Client: What are the target and the starting design, and how do they sit together?

Consultant: The target is a HEAT repeat domain-containing protein from Pseudomonas, possibly just one domain of it, and the binder is a nanobody. Every structure and binding outcome here is a computer prediction, with no assay behind it.

Client: Here is the target sequence: MTCKNATLPEILELSPRLEDADPGVRRLALIELADLELPEALPLLVAALRGDPDPGVRGEAARLLEAWEEDAVVDALCAALADPVPAVADSAAQSLGELKEPAVGRRLLPW

And here is the starting nanobody: QVQLQESGGGLVQAGGSLRLSCAASGSLSDNYIVGWYRQAPGKQRELVAAISSDGDIYYANSVKGRFTISRDNAANTVYLQMNSLKPEDTAVYYCNVIEFLPDGRYNSYWGQGTQVTVSS

Predicted starting complex, target first:
């Protein structure tokens, strides 16, 4: 189950909702995308954390990304520690704390 | 910045055919997905067909067997061949490209849409 690549419809039925004007719609789409547990969802979650204008959406992306160990996730969470909204930075810090592997710990040291 | 140019829409009688094109201006990464969506008046936009840069293909059940998606890499263009058209296929058709970047980001591009009208 967890080894399969995304099917196109699972991603593509959700991805337009990431551009919705309503941040509640964008946040729900991120939750649904993360629930798919597919590698194609990862860039969409990272992009939300790095650039969504709504701090609720960025904070949700930070929480959802704790399940991933890829370099792009660690980099995005580390950058989010400097987020101007404290709740987002706190979510990023919590998700980084869930990453306990030694290689990830070395990346955290410069931060 | 990539821009998408849709073409090929128009008025056709039921049972007829049209071929839509979605041409990209500029270079895409090696990792992208192209989706054709349609939206009829008063309805929500729906995914019709898709093709990935790896060649994976999807069709909605309502169009399976009648529509064919294909890609011409040299022309940087994706096509939607629509055969056996029905009045229910009447909609504005949009192409969307999601381009995945090596740094973990993505870009999303939309065409302006092309009208397809199928008369009975």
């Amino acid at each position: 189950m967890t080894c399969k690549n995304a099917t196109l419809p699972e991603i593509l039925e959700l991805s337009p909702r990431l551009e919705d004007a309503d941040p509640g719609v964008r946040r729900l789409a991120l939750i649904e995308l993360a629930d798919l547990e597919l590698p194609e969802a990862l860039p969409l979650l990272v992009a939300a954390l790095r650039g969504d204008p709504d701090p609720g959406v960025r904070g949700e992306a930070a929480r959802l990304l704790e399940a991933w160990e890829e370099d792009a996730v660690v980099d995005a969470l580390c950058a989010a520690l400097a987020d101007p909204v404290p709740a987002v930075a706190d979510s990023a810090a919590q998700s980084l704390g869930e990453l306990k592997e030694p290689a990830v710990g070395r990346r955290l040291l410069p931060w | 910045q990539v821009q998408l140019q849709e073409s090929g829409g128009g008025l056709v009688q039921a049972g007829g055919s049209l071929r839509l094109s979605c041409a990209a201006s500029g270079s895409l990464s090696d990792n992208y997905i192209v989706g054709w969506y349609r939206q009829a008046p008063g309805k929500q936009r729906e995914l019709v067909a898709a093709i990935s840069s790896d060649g994976d293909i999807y069709y909605a059940n309502s169009v399976k067997g009648r529509f064919t998606i294909s890609r011409d890499n040299a022309a940087n263009t994706v096509y939607l061949q629509m055969n056996s058209l029905k009045p229910e296929d009447t909609a504005v058709y949009y192409c969307n490209v999601i381009e995945f970047l090596p740094d973990g980001r993505y870009n999303s591009y939309w065409g302006q849409g092309t009208q397809v009208t199928v008369s009975s």

Consultant: Numbering runs sequentially along each chain. The nanobody lies across a mostly helical surface. Its Ile33, Leu47 and Tyr58 cover a hydrophobic patch formed by target Leu8, Pro9 and Leu12. Framework Tyr37 hydrogen-bonds to the backbone of target Leu12 and, with Trp110, rests against target Pro16. Binder Ser108 and Trp110 hydrogen-bond to target Glu19. In CDR3, Phe100 meets target Pro43, while Tyr106 lies against target Leu44 and Ala47.

Client: Taking that as the parent sequence, is Ser52Trp in CDR2 tolerated without loss of affinity?

Consultant: No, predicted affinity falls sharply. Ser52 only grazes target Leu8, and the tryptophan mutant cannot be placed on the target with confidence. A large indole probably does not fit where the small serine sits.

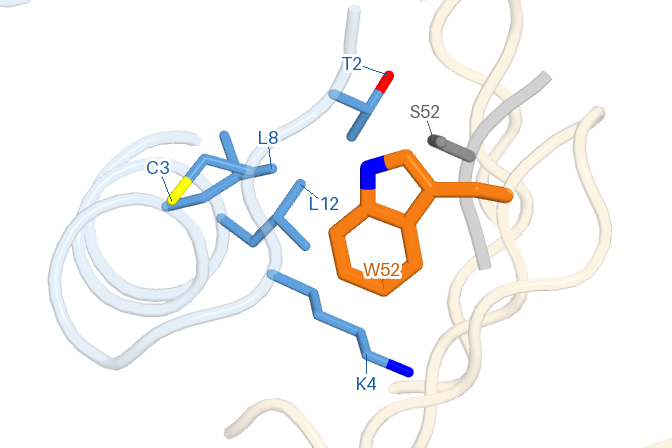
Ser52Trp near target Lys4, Leu8 and Leu12, with the old side chain gray, the new one orange and target residues blue. Here and below, any dashes link polar atoms that lie close in one sampled model; some don't hold up in repeat predictions, and the text doesn't count them.

Client: Which better describes the Asp103Glu mutant in CDR3: stronger or weaker than the parent sequence?

Consultant: A stronger binder, by prediction. Glutamate keeps the negative charge and adds a methylene, but both residues merely brush target Ala72, so the contacts do not explain the gain. Glu103 joins the parent sequence.

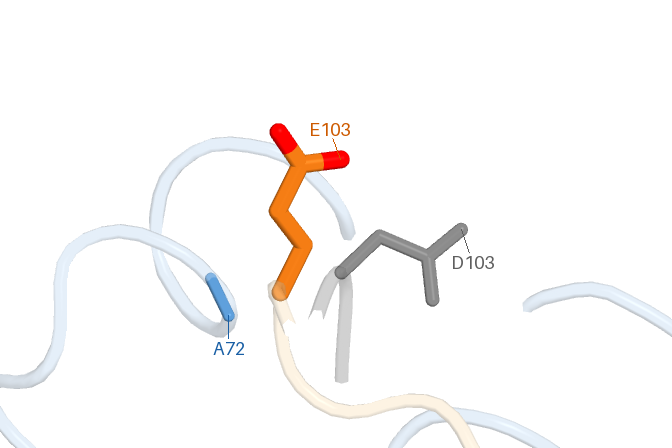
Asp103Glu beside target Ala72.

Client: Does Ser108Val, also in CDR3, improve or worsen binding?

Consultant: It is predicted to worsen it greatly. The serine hydrogen-bonds to target Glu19, whereas the valine mutant has no reliable modelled complex. Valine lacks a hydroxyl and puts branched, nonpolar bulk beside a carboxylate, and either could be responsible.

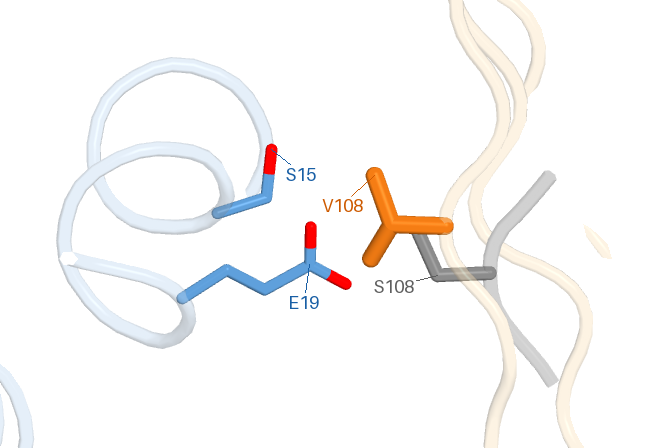
Ser108Val with target Ser15 and Glu19.

Client: Does Ile98Leu in CDR3 reduce how well the binder holds onto the target?

Consultant: No, the predicted hold becomes firmer. Isoleucine scarcely reaches target Leu12 and Ser15, while leucine settles against both. Moving the branch one carbon farther from the backbone seems to suit this stretch of helix without adding volume. Leu98 is carried forward.

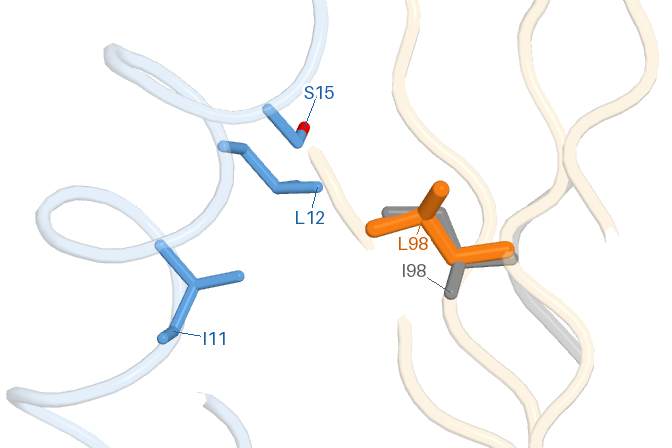
Ile98Leu with target Ile11, Leu12 and Ser15.

Client: How would you rate Tyr106Phe in CDR3?

Consultant: Harmful, most likely, as predicted binding weakens. In the current parent sequence, Tyr106 lies against target Pro43, Leu44 and Ala47. Phenylalanine keeps Leu44 and Ala47 but loses Pro43. No hydrogen bond from the tyrosine is apparent, so reduced packing is the more plausible cause.

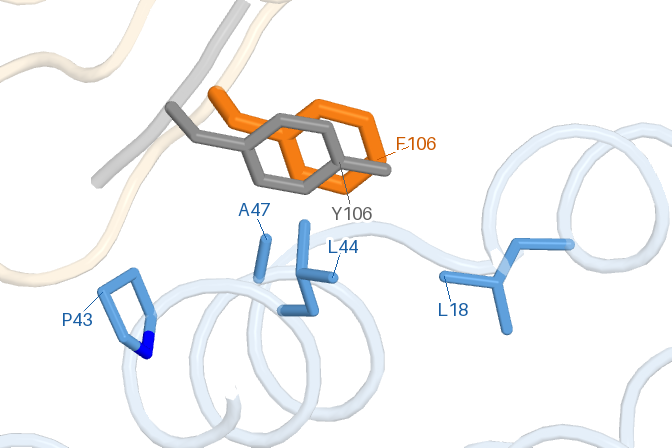
Tyr106Phe with target Leu18, Pro43, Leu44 and Ala47.

Client: Is the Glu103Tyr mutant a better binder than the parent sequence?

Consultant: No, they are predicted to be on par. Tyrosine, like glutamate, only skims target Ala72. Elsewhere, binder Asp54 gains a salt bridge to target Lys4 and binder Asp56 moves against that lysine, with no net benefit. Glu103 stays.

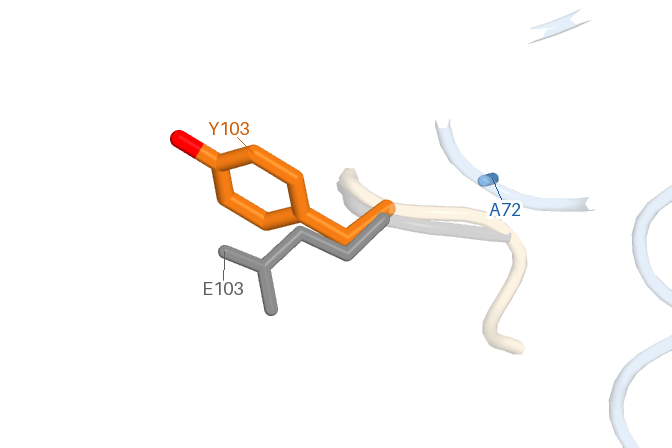
Glu103Tyr beside target Ala72.

Client: Is Gly104Leu in CDR3 tolerated without loss of affinity?

Consultant: Yes, and predicted affinity even improves. Glycine makes only glancing contact with target Pro43, Val46, Ala47 and Ala72. Leucine nestles against target Leu42, Pro43, Val46 and Ala72, and the backbones of binder residues 103 and 104 now hydrogen-bond to target Arg50. The side chain probably fills a vacant hydrophobic hollow and helps position the loop. Leu104 enters the parent sequence.

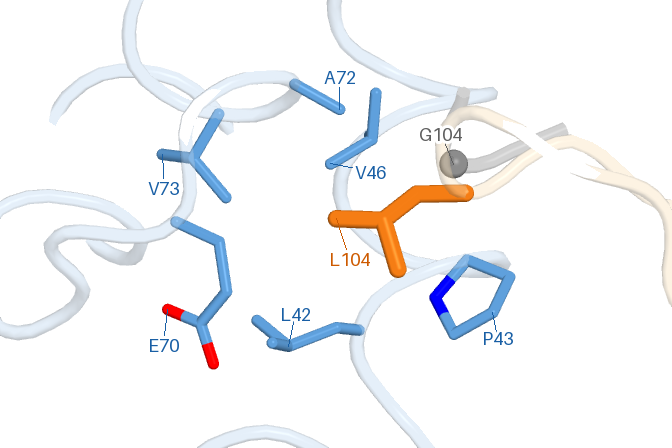
Gly104Leu with target Leu42, Pro43, Val46 and Ala72.

Client: Is the Ile33Leu mutant in CDR1 a stronger binder or a weaker one?

Consultant: Neither; it is predicted to bind equivalently. Both isomers lie against target Leu8 and Leu12, so this spot appears to accept either branching pattern. The parent sequence keeps Ile33.

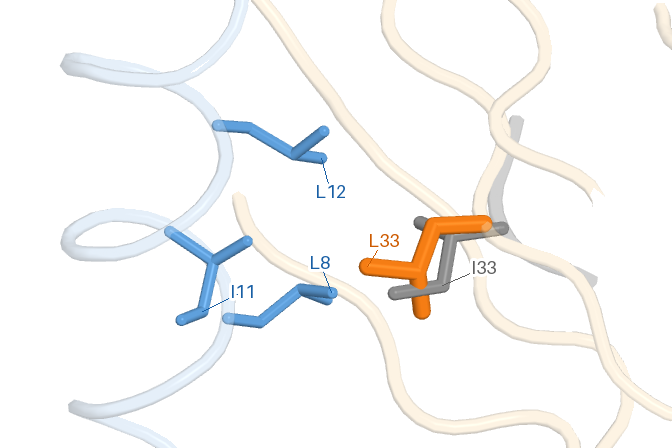
Ile33Leu with target Leu8, Ile11 and Leu12.

Client: Can you tell me whether Glu103Asp, which restores the original residue, improves or worsens binding?

Consultant: Neither; it looks neutral in the prediction. The hydrogen bond to target Arg50 comes from the binder's backbone and survives the shorter side chain. Binder Ile57 also picks up a backbone hydrogen bond to target Asn5. Glutamate's earlier advantage is not evident with Leu98 and Leu104 present, though Glu103 is retained.

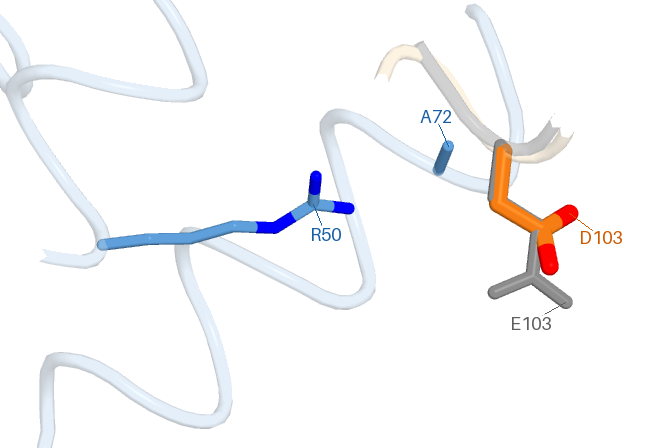
Glu103Asp with target Arg50 and Ala72.

Client: Does Asp56Tyr in CDR2 loosen the binder's hold?

Consultant: No, the predicted hold is essentially unaffected. Aspartate lightly touches target Lys4 and Leu8. Tyrosine rests on target Asn5 and Ala6 instead, while binder Tyr58 loses its packing against target Leu8. The gain and loss may cancel, and Asp56 remains.

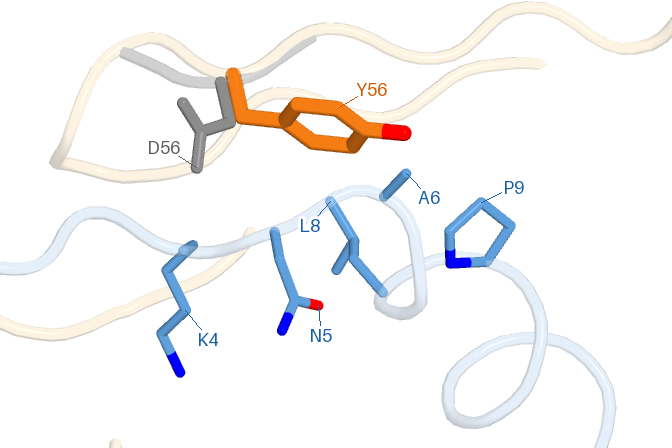
Asp56Tyr with target Lys4, Asn5, Ala6 and Leu8.

Client: How does Tyr58Phe in CDR2 rate?

Consultant: Neutral, most likely, for predicted binding. Either ring covers target Leu8 and Pro9, which suggests that the ring does the work and the hydroxyl adds little. Tyr58 is kept.

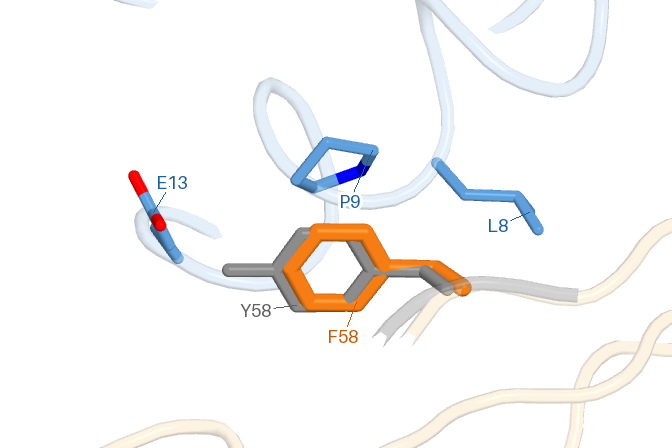
Tyr58Phe with target Leu8, Pro9 and Glu13.

Client: Does the Leu104Tyr mutant bind better than the parent sequence?

Consultant: No, it is predicted to be a poorer binder. Tyrosine preserves leucine's contacts with target Leu42, Pro43, Val46 and Ala72, along with the backbone hydrogen bond to Arg50, and extends to target Glu70 and Val73. Touching more of the target does not help here. The long, rigid, polar-tipped side chain may suit the hollow less well, so Leu104 stays.

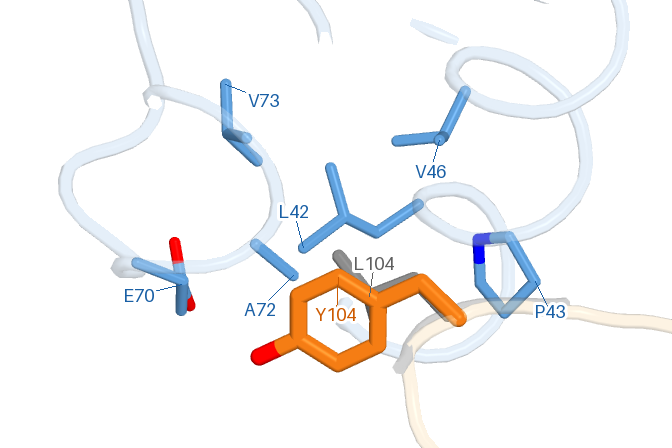
Leu104Tyr with target Leu42, Pro43, Val46, Glu70, Ala72 and Val73.

Client: Is Asp56Thr tolerated without loss of affinity?

Consultant: Yes, with predicted affinity about unchanged. Threonine replaces aspartate's faint contacts at target Lys4 and Leu8 with closer packing against Asn5 and Leu8. As with tyrosine, removing the charge and adding contact makes little difference, suggesting a peripheral position. Asp56 is retained.

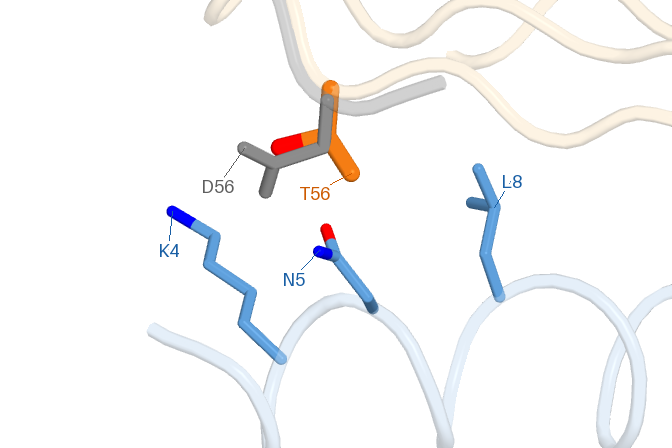
Asp56Thr with target Lys4, Asn5 and Leu8.

Client: Which describes the Tyr106Met mutant, stronger or weaker?

Consultant: Neither; its predicted binding matches the parent sequence. Flexible methionine reaches target Pro43, Leu44 and Ala47, just as tyrosine does. Neither a ring nor a hydroxyl seems essential, then. What sets phenylalanine apart may be its missing contact with Pro43. Tyr106 stays.

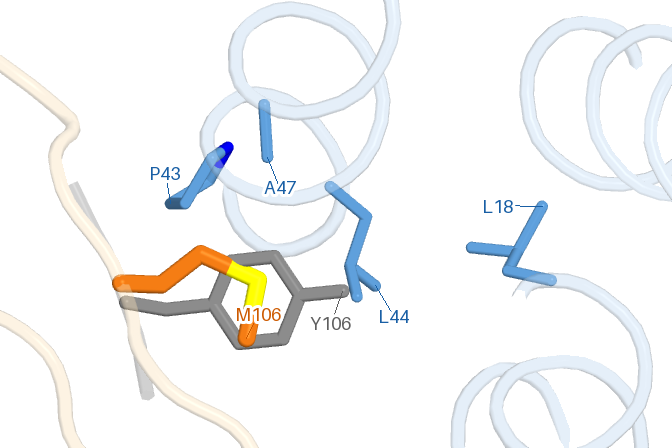
Tyr106Met with target Leu18, Pro43, Leu44 and Ala47.

Client: Does Ile57Leu in CDR2 improve or worsen binding?

Consultant: Neither; the prediction looks neutral. Isoleucine just brushes target Leu8, and leucine brushes Asn5 and Leu8. The side chain is probably too little engaged for its shape to matter, and Ile57 remains.

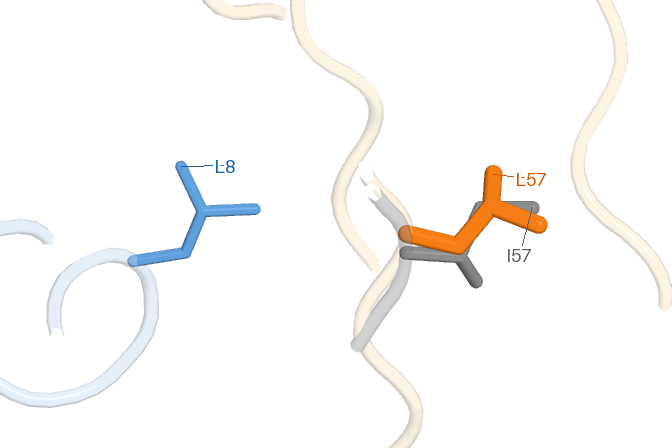
Ile57Leu beside target Leu8.

Client: Does Gly35Arg in CDR1 reduce the binder's hold on the target?

Consultant: Yes, the predicted hold is greatly reduced. Glycine makes slight contact with target Leu12, and with arginine no dependable bound arrangement emerges. Neighbouring binder residues already surround that leucine, so a long, charged side chain probably finds neither room nor a polar partner. Gly35 is kept.

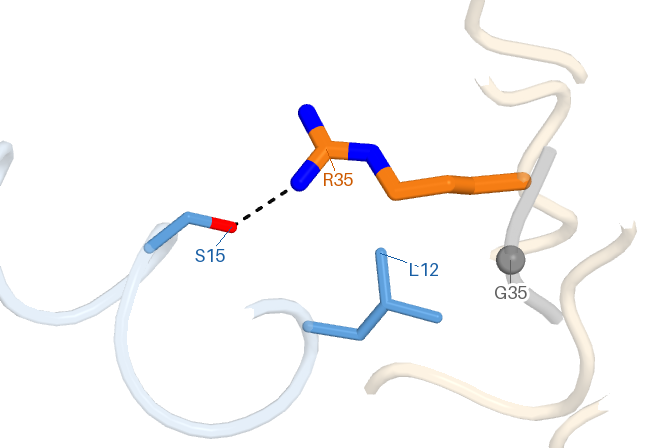
Gly35Arg with target Leu12 and Ser15.

Client: Which design comes out best overall?

Consultant: The one carrying Ile98Leu, Asp103Glu and Gly104Leu, all in CDR3. It is predicted to bind far better than the starting design, and its interface is modelled with confidence.

Its sequence is: QVQLQESGGGLVQAGGSLRLSCAASGSLSDNYIVGWYRQAPGKQRELVAAISSDGDIYYANSVKGRFTISRDNAANTVYLQMNSLKPEDTAVYYCNVLEFLPELRYNSYWGQGTQVTVSS

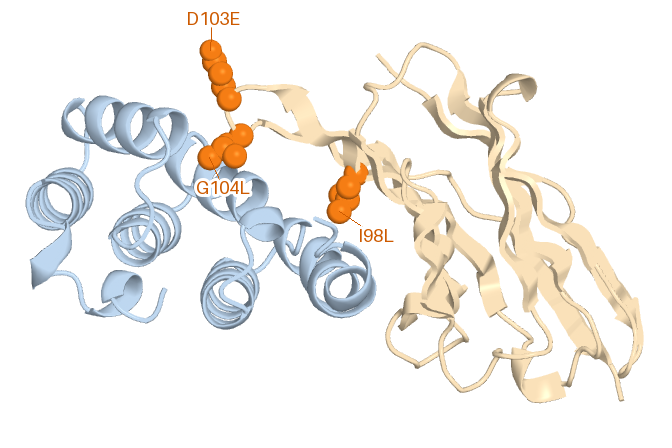
The whole final complex, with the target pale blue, the binder pale orange and the side chains that differ from the start as orange spheres.

Client: What does this target want from a binder?

Consultant: The predictions favor close hydrophobic cover over two patches. The first, target Leu8, Pro9, Leu12 and Pro16, is served by binder Ile33, Tyr37, Leu47, Tyr58, Leu98 and Trp110. Position 33 accepts isoleucine or leucine and position 58 tyrosine or phenylalanine, while position 98 prefers leucine to isoleucine.

The second patch, target Leu42, Pro43, Leu44, Val46, Ala47 and Ala72, is served by binder Phe100, Leu104 and Tyr106. Leucine is favored at 104 over both glycine and tyrosine. Position 106 does best with a side chain that also reaches target Pro43, as tyrosine and methionine do and phenylalanine does not.

The modelled polar anchors are binder Ser108 and Trp110 to target Glu19, binder Tyr37 to the backbone of target Leu12, and the binder backbone at 103 and 104 to target Arg50. Of these, only Ser108 is challenged by a mutation that removes the bonding group, and the result favors keeping it small and able to hydrogen-bond. The roles of Tyr37, Leu47, Phe100 and Trp110 are inferred from contacts alone.

Binder positions 56 and 57 tolerate the changes tried, and the preference at 103 seems to depend on context. The predictions argue most strongly against valine at 108 and against large side chains at Gly35 and Ser52, where light contact with the target does not appear to mean room to spare.